Scientist: The target is phosphoenolpyruvate synthase.

Target sequence: MEDWVMSSFSYVRFFEEFGIEDVPLVGGKNASLGEMFQKLSQQGVRVPHGFATTADAYKHMLDRAGAWDALHAELDDLDADDVTALARKGKRAREIVYGAGLPEDLASEIVGAYRIMQEEYGEDVSLAVRSSATAEDLPTASFAGQQETFLNIKGEESLLDACRRCFASLFTDRAIHYRVDQGFDHFKVAL

Starting minibinder: MTKQEVFEKLLDAMDTGDFDLLIEYVNELKGKDDFYKLMYEFIVFLMENGDFSSSFAVAPPPQ

Computed backbone of the complex, before any changes:
Amino acid sequence: MEDWVMSSFSYVRFFEEFGIEDVPLVGGKNASLGEMFQKLSQQGVRVPHGFATTADAYKHMLDRAGAWDALHAELDDLDADDVTALARKGKRAREIVYGAGLPEDLASEIVGAYRIMQEEYGEDVSLAVRSSATAEDLPTASFAGQQETFLNIKGEESLLDACRRCFASLFTDRAIHYRVDQGFDHFKVAL
Amino acid sequence: MTKQEVFEKLLDAMDTGDFDLLIEYVNELKGKDDFYKLMYEFIVFLMENGDFSSSFAVAPPPQ
Repeated sequence: MEDWVMSSFSYVRFFEEFGIEDVPLVGGKNASLGEMFQKLSQQGVRVPHGFATTADAYKHMLDRAGAWDALHAELDDLDADDVTALARKGKRAREIVYGAGLPEDLASEIVGAYRIMQEEYGEDVSLAVRSSATAEDLPTASFAGQQETFLNIKGEESLLDACRRCFASLFTDRAIHYRVDQGFDHFKVAL
Repeated sequence: MTKQEVFEKLLDAMDTGDFDLLIEYVNELKGKDDFYKLMYEFIVFLMENGDFSSSFAVAPPPQ
């Protein structure tokens, strides 16, 4: 019974399921986090448990929404040094990604991971989830901005919304500008 | 050392891939009060200083 339900997720991995060799799957910071988790656990050190979405989760979301053409229309000819254009197109890009929503299979996996966390930590478990802050959407703002991490996220609906906001944060004005500066493709997972 | 200085040391060890050094630093912390909570706070620190490539979620320690 347990084997047929949870033997593999396609889009979600728990910290013990990835390490430093899995940068293409989960990104560099997550790969290091998984490596740390596993090495400490092997020494009998109890550390906080968690999970990450994979690079394929993001691509899947945009594929299912048919969002690629709209994102290309906003970003392909963007001059990232044009502050007014960046602010307008960045906001539009974030609206496209957030409005795409989560495909049912991805949402089901995130909820499945949450329920596993509830079994380990109790039904009322809260999670810390990384998401974008609104102040980082304003490239002309003089704010000393840090990205906002959503603390004390409880319940499936709040978790799913936080994950949508995290995906949209890939298109903050700062993230777009950074990728243009580095010559990175907006439509591939950054390493 | 302040908490932030400790976290920056841990992050530097992670970023260079020196996980033996990371473990050595963590072992120095194991005698402190509420070590599990300290490690949770470090993971939140990573979230705030992480890249833009993916999302993740982490649970606080049980009380």

Colleague: All the structures and binding effects here are computed predictions, not laboratory measurements.

Scientist: What does F52G do to the binder?

Colleague: Predicted binding is about unchanged. In this binder loop, the ring rests against target A175, while glycine only grazes the surface. That ring contact appears dispensable. The starting design remains the incumbent, our best so far.

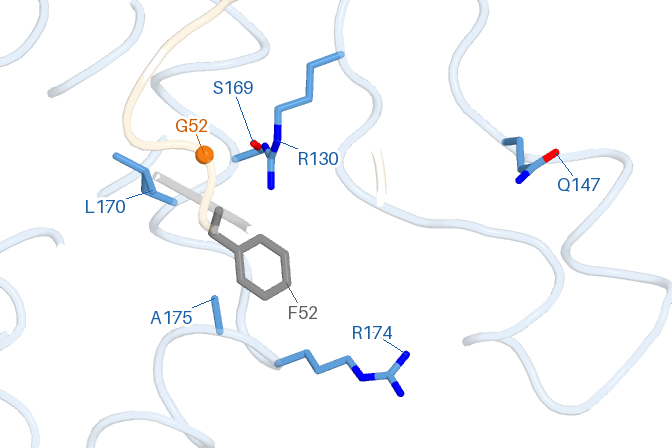
F52G near target R130, L170 and A175, with the old side chain gray, the new one orange and target residues blue. Here and below, any dashes link polar atoms that lie close in one sampled model; the text goes by what most predictions agree on, which may be fewer bonds.

Scientist: What about I43F/E48Q/S53R/S55D?

Colleague: This mutant is predicted to bind worse. Binder F43 reaches more hydrophobic residues, but R53 sits near the like charge of target R179, and D55 keeps only part of serine's hydrogen bonding to target T53. Either could contribute.

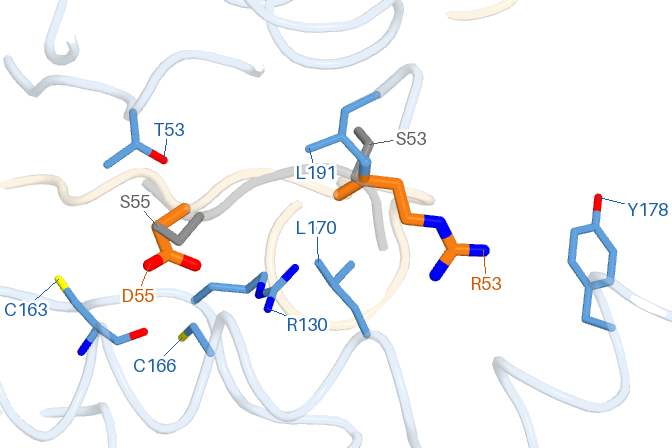
S55D and S53R with target T53, C166 and L191.

Scientist: And F35K/E48L/F52W/A57Q?

Colleague: It is a far poorer predicted binder. No reliable bound arrangement emerges, so contacts cannot explain the result. Beforehand, binder F35 lay against target V45, and A57 against target F51 and L127, greasy surroundings that may suit lysine and glutamine poorly.

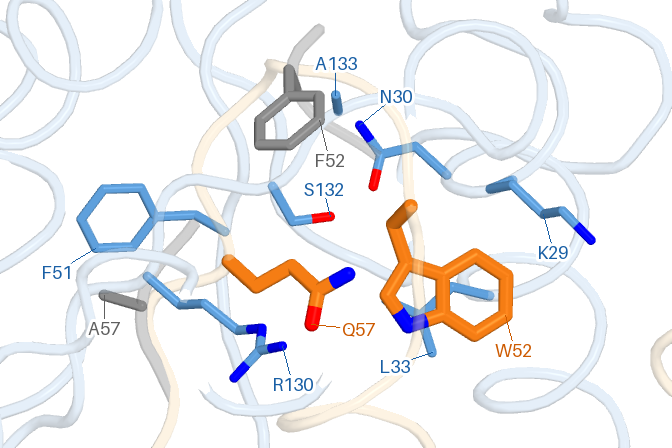
A57Q and F52W with target N30, F51 and R130.

Scientist: What happens with L46A alone?

Colleague: It is predicted to strengthen binding and becomes the incumbent. Both side chains, in the binder's third helix, only brush target L33. Elsewhere, binder M14 gains contact with target L33, I43 with target M36, and F56 with target N30, though V58 leaves target P48. Removing bulk may let the neighbors settle closer.

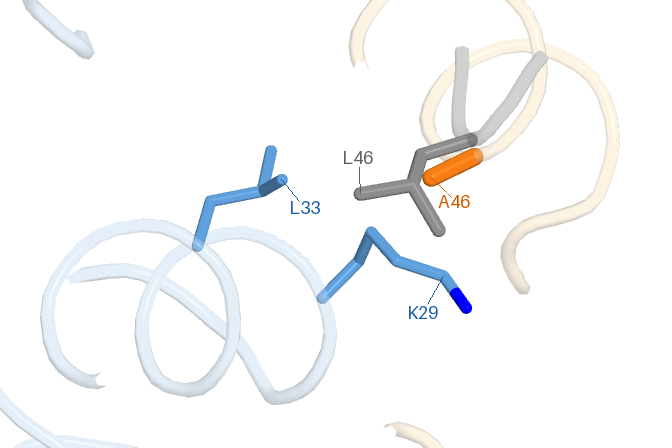
L46A beside target K29 and L33.

Scientist: How does F35L/M47H/S55D/A57M compare with that?

Colleague: It is computed to be unfavorable. Binder L35 still meets target V45, and M57 reaches target V129 and L159. But H47 loses methionine's contact with target V129, and D55 gives up strand pairing with target T53, placing a charge against target C166 and F167. That is a plausible cost, though not isolated.

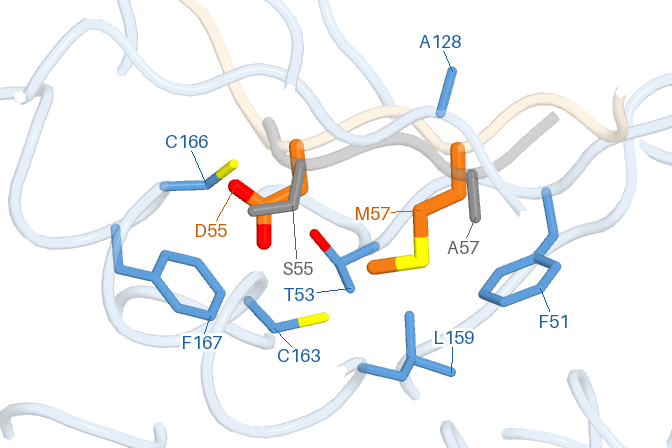
A57M and S55D with target F51, T53, L159 and F167.

Scientist: What about F19H/Y40V/S55F/F56L?

Colleague: This one is predicted to bind far worse. F19, in the binder's second helix, spans target I20, S32, E35 and K39, while histidine keeps only K39. Binder V40 trades target A128 for P48. In the binder's strand, F55 finds hydrophobic partners, but positions 55 and 56 both lose their backbone pairing.

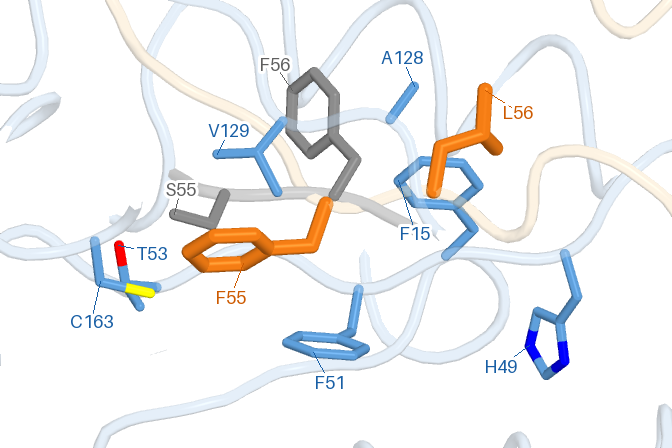
S55F and F56L with target F15, T53 and V129, the old binder overlaid on the new pose.

Scientist: And M14L/F52G/S53P/S54M?

Colleague: The combination is predicted to bind better and is the new incumbent. Binder L14 keeps methionine's contacts with target S32, L33 and M36. The backbone of G52 hydrogen-bonds to target R130, and P53 nestles against target V26, T54 and A55. Where serine hardly engaged, M54 pairs with target T53 and reaches target V129, C163, C166 and F167.

Scientist: Does that alter the strand?

Colleague: It appears to slide by one residue: binder F56 now pairs with target F51, as A57 did, and its ring lies among target L127, V129 and L159. Better filling of this hydrophobic patch could explain the gain, but no single swap can take the credit.

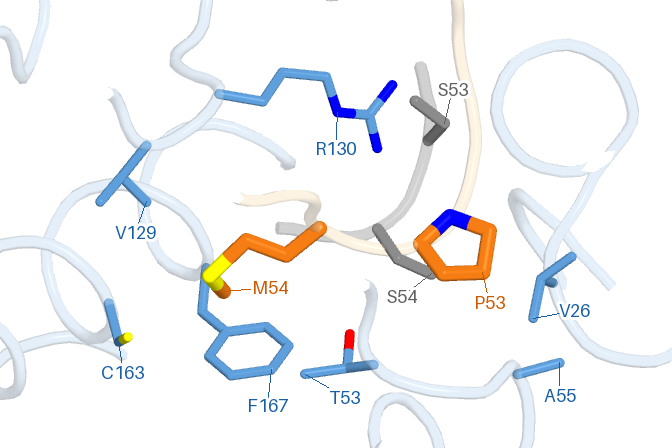
S54M and S53P with target V26, T53, V129 and F167.

Scientist: What does P53S/M54S/S55D/A59S do?

Colleague: It is predicted to weaken binding greatly. The binder shifts, and none of the four positions holds a steady contact. The proline and methionine packing disappears, along with the backbone bonds from binder S55 to target R130 and from A59 to target S126. Polar replacements seem unable to anchor this segment.

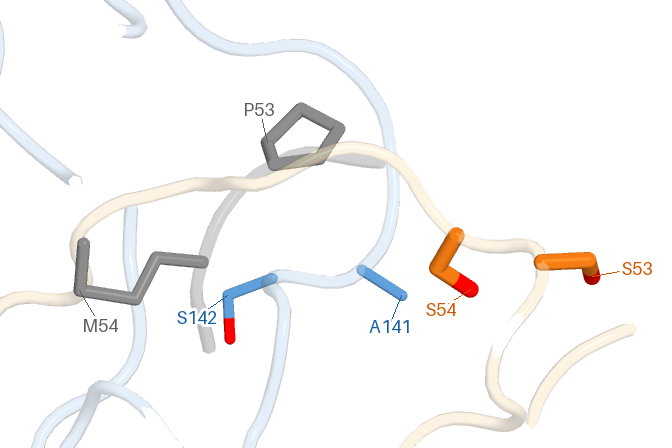
M54S and P53S with target A141 and S142, the old binder overlaid on the new pose.

Scientist: How about F19V/Y36R/D51A/V58I?

Colleague: That is computed to be highly unfavorable. Binder V19 keeps only target E35. Binder Y36 lay across target R46, V47 and P48, whereas arginine brings a positive charge close to R46. Binder A51 loses the backbone bond to target R130, and I58 the pairing with target H49, so there are several possible causes.

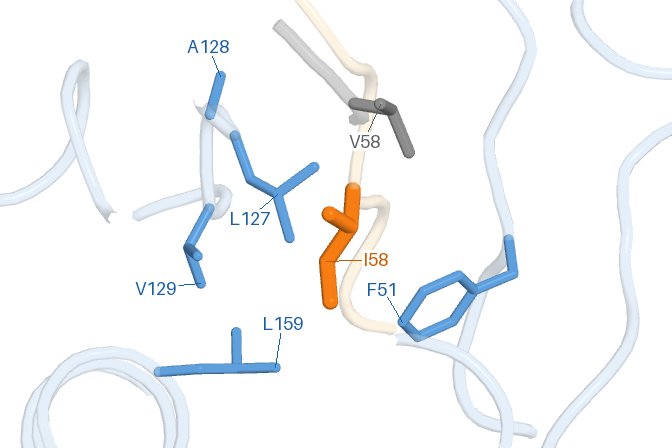
V58I with target F51, L127 and V129, the old binder overlaid on the new pose.

Scientist: And I23T by itself?

Colleague: It is predicted to bind about as well, and the incumbent stays. In the second helix, isoleucine touches target K39, L40 and Q43, while threonine retains only L40. The other two contacts apparently add little.

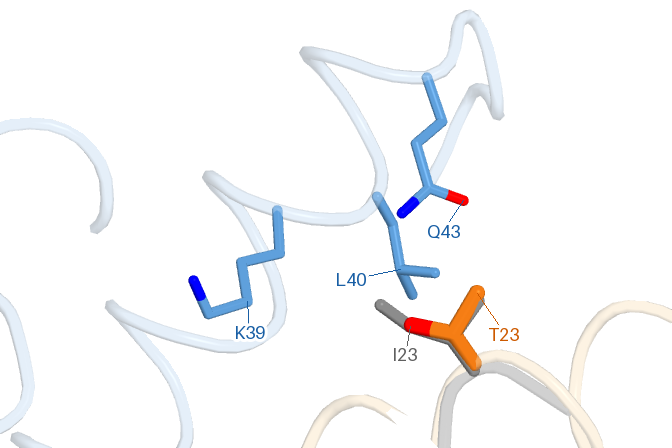
I23T beside target K39, L40 and Q43.

Scientist: What about G52Y/P53Y/A57L/V58W?

Colleague: This mutant is a much poorer predicted binder. Binder Y53 and W58 find new partners, but the backbone bonds from positions 52, 53 and 58 to target R130, N30 and H49, respectively, disappear. Binder M54 also leaves target V129. The added bulk may keep the loop and strand from seating.

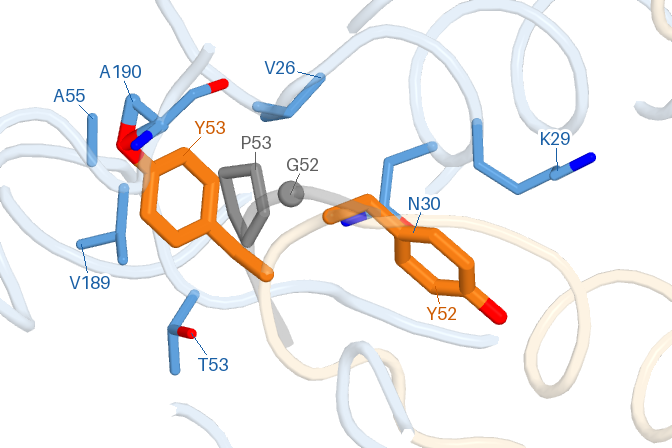
P53Y and G52Y with target V26, N30, V189 and A190.

Scientist: How does L11A/F19S/Y40H/M47S fare?

Colleague: It is predicted to bind much worse. Binder L11 had little contact to lose, and S47 still meets target R130. H40 only skims target P48 and A128, and S19 gives up nearly all of the ring's broad contact. I suspect position 19, although it does not change alone.

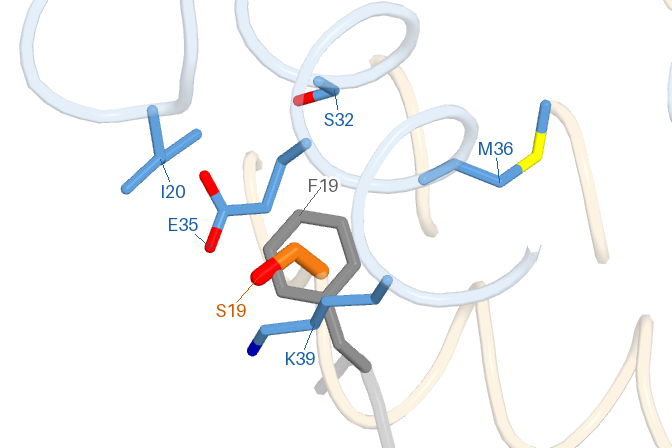
F19S with target I20, S32, E35, M36 and K39.

Scientist: And Y36F/M47E/D51S/F56M?

Colleague: The set is computed to be strongly unfavorable. Binder F36 keeps tyrosine's contacts, but E47 puts a charge against hydrophobic target L33, and S51 loses the backbone bond to target R130. Binder M56 stays paired with target F51 yet no longer reaches target T53 or C163, perhaps filling the pocket less well than a ring.

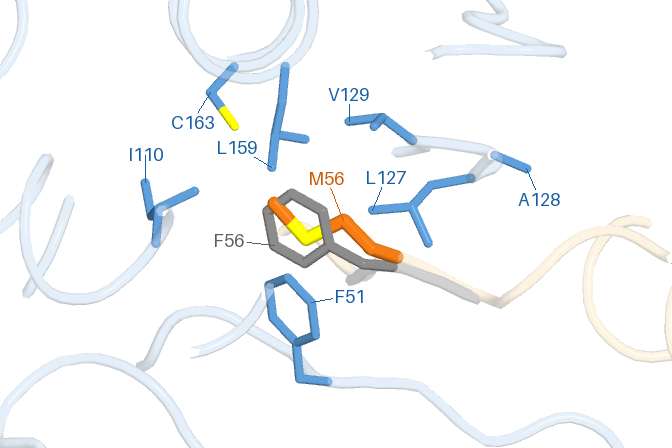
F56M with target F51, L127, V129 and L159.

Scientist: What does Y40A do alone?

Colleague: It is computed to be roughly neutral, so the incumbent stands. Alanine in the third helix keeps target P48 and loses A128. The ring seems unnecessary here, which suggests that the earlier mutants changing binder Y40 suffered mainly from their other swaps.

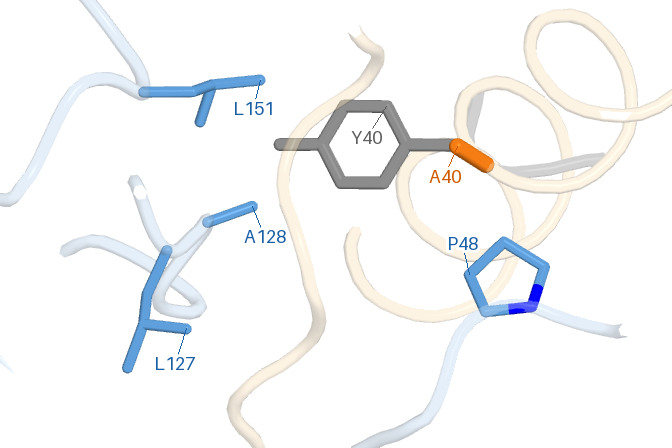
Y40A with target P48, A128 and L151.

Scientist: And V26Y?

Colleague: That single swap is predicted to weaken binding sharply. The binder's valine fits against target L40, whereas tyrosine lies against target V45. Along the same helix, binder F19 loses target I20 and S32, and I23 loses target K39. The large ring probably pushes the helix out of place.

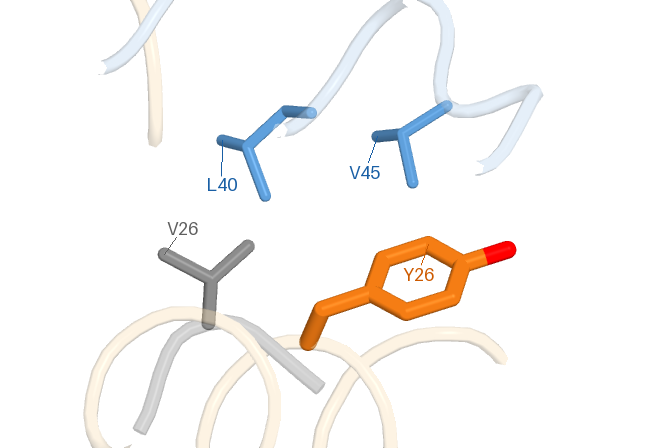
V26Y beside target L40 and V45.

Scientist: What about L11D/I23V/G52F/P53L?

Colleague: It is a poorer predicted binder. Binder D11 gains a salt bridge to target K29, V23 keeps target L40, and F52 and L53 find hydrophobic contacts. However, the loop's backbone bonds from these two positions to target R130 and N30 are lost, and binder M54 leaves target V129. The loop's shape may matter more than the added contacts.

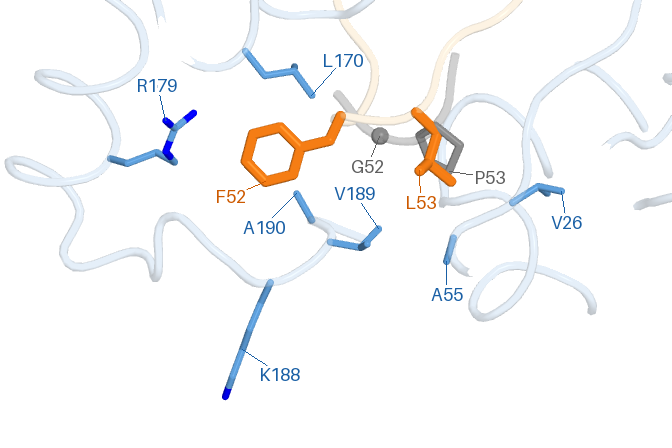
P53L and G52F with target V26, A55, L170 and V189.

Scientist: And P53D?

Colleague: It is predicted to bind worse. Aspartate contacts target S132 and A190, abandoning proline's place against target V26, T54 and A55 and its backbone bond to target N30. Proline's compact, rigid ring probably fits this spot and steadies the loop.

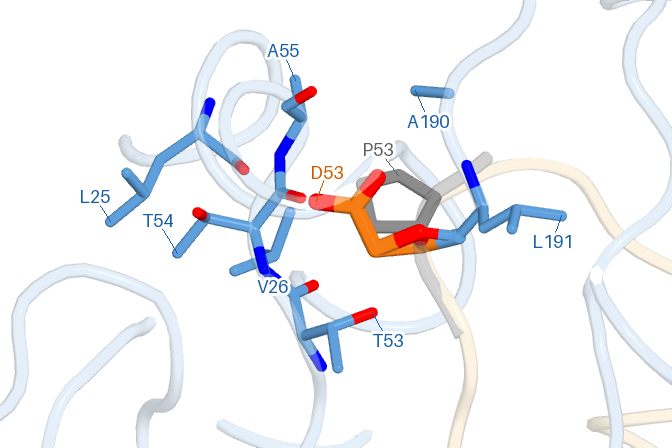
P53D with target V26, T54, A55 and A190.

Scientist: Which design comes out best overall?

Colleague: The one carrying L46A and M14L/F52G/S53P/S54M. It is predicted to bind far better than the start, with a confidently modelled interface.

Final sequence: MTKQEVFEKLLDALDTGDFDLLIEYVNELKGKDDFYKLMYEFIVFAMENGDGPMSFAVAPPPQ

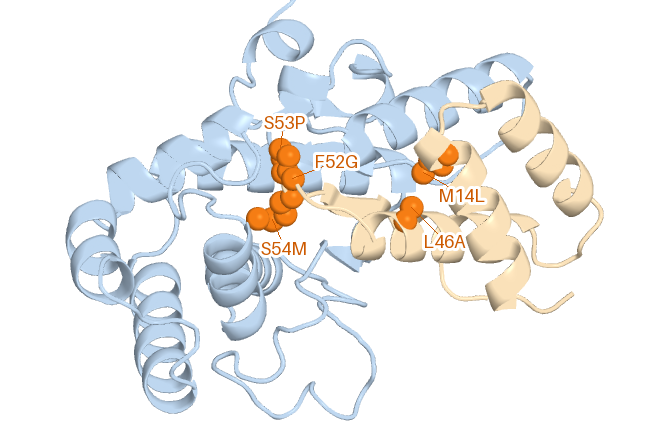
The final complex, with the target pale blue, the binder pale orange and side chains that differ from the start as orange spheres.

Scientist: So what does this target want from a binder?

Colleague: The predictions favor helices that lay hydrophobic side chains along target L33, M36, L40 and P48. In the binder, that means a compact residue such as valine at 26, a small one at 46, and probably aromatic rings at 19 and 36. Positions 23 and 40 tolerate smaller side chains.

They also favor a tight glycine-proline loop at binder 52 and 53, leading into a strand that pairs with the target's backbone. Binder M54 and F56 fill the hydrophobic patch around target V129, C163 and F167, while V58 rests against target M117, Y121 and L127, though evidence for these three comes only from combined swaps.

The clearest things to avoid are tyrosine at binder 26 and aspartate at 53. Less certainly, the predictions disfavor aspartate at 55, positive charge facing target R46, and bulk that gains side-chain contacts at the expense of backbone hydrogen bonds.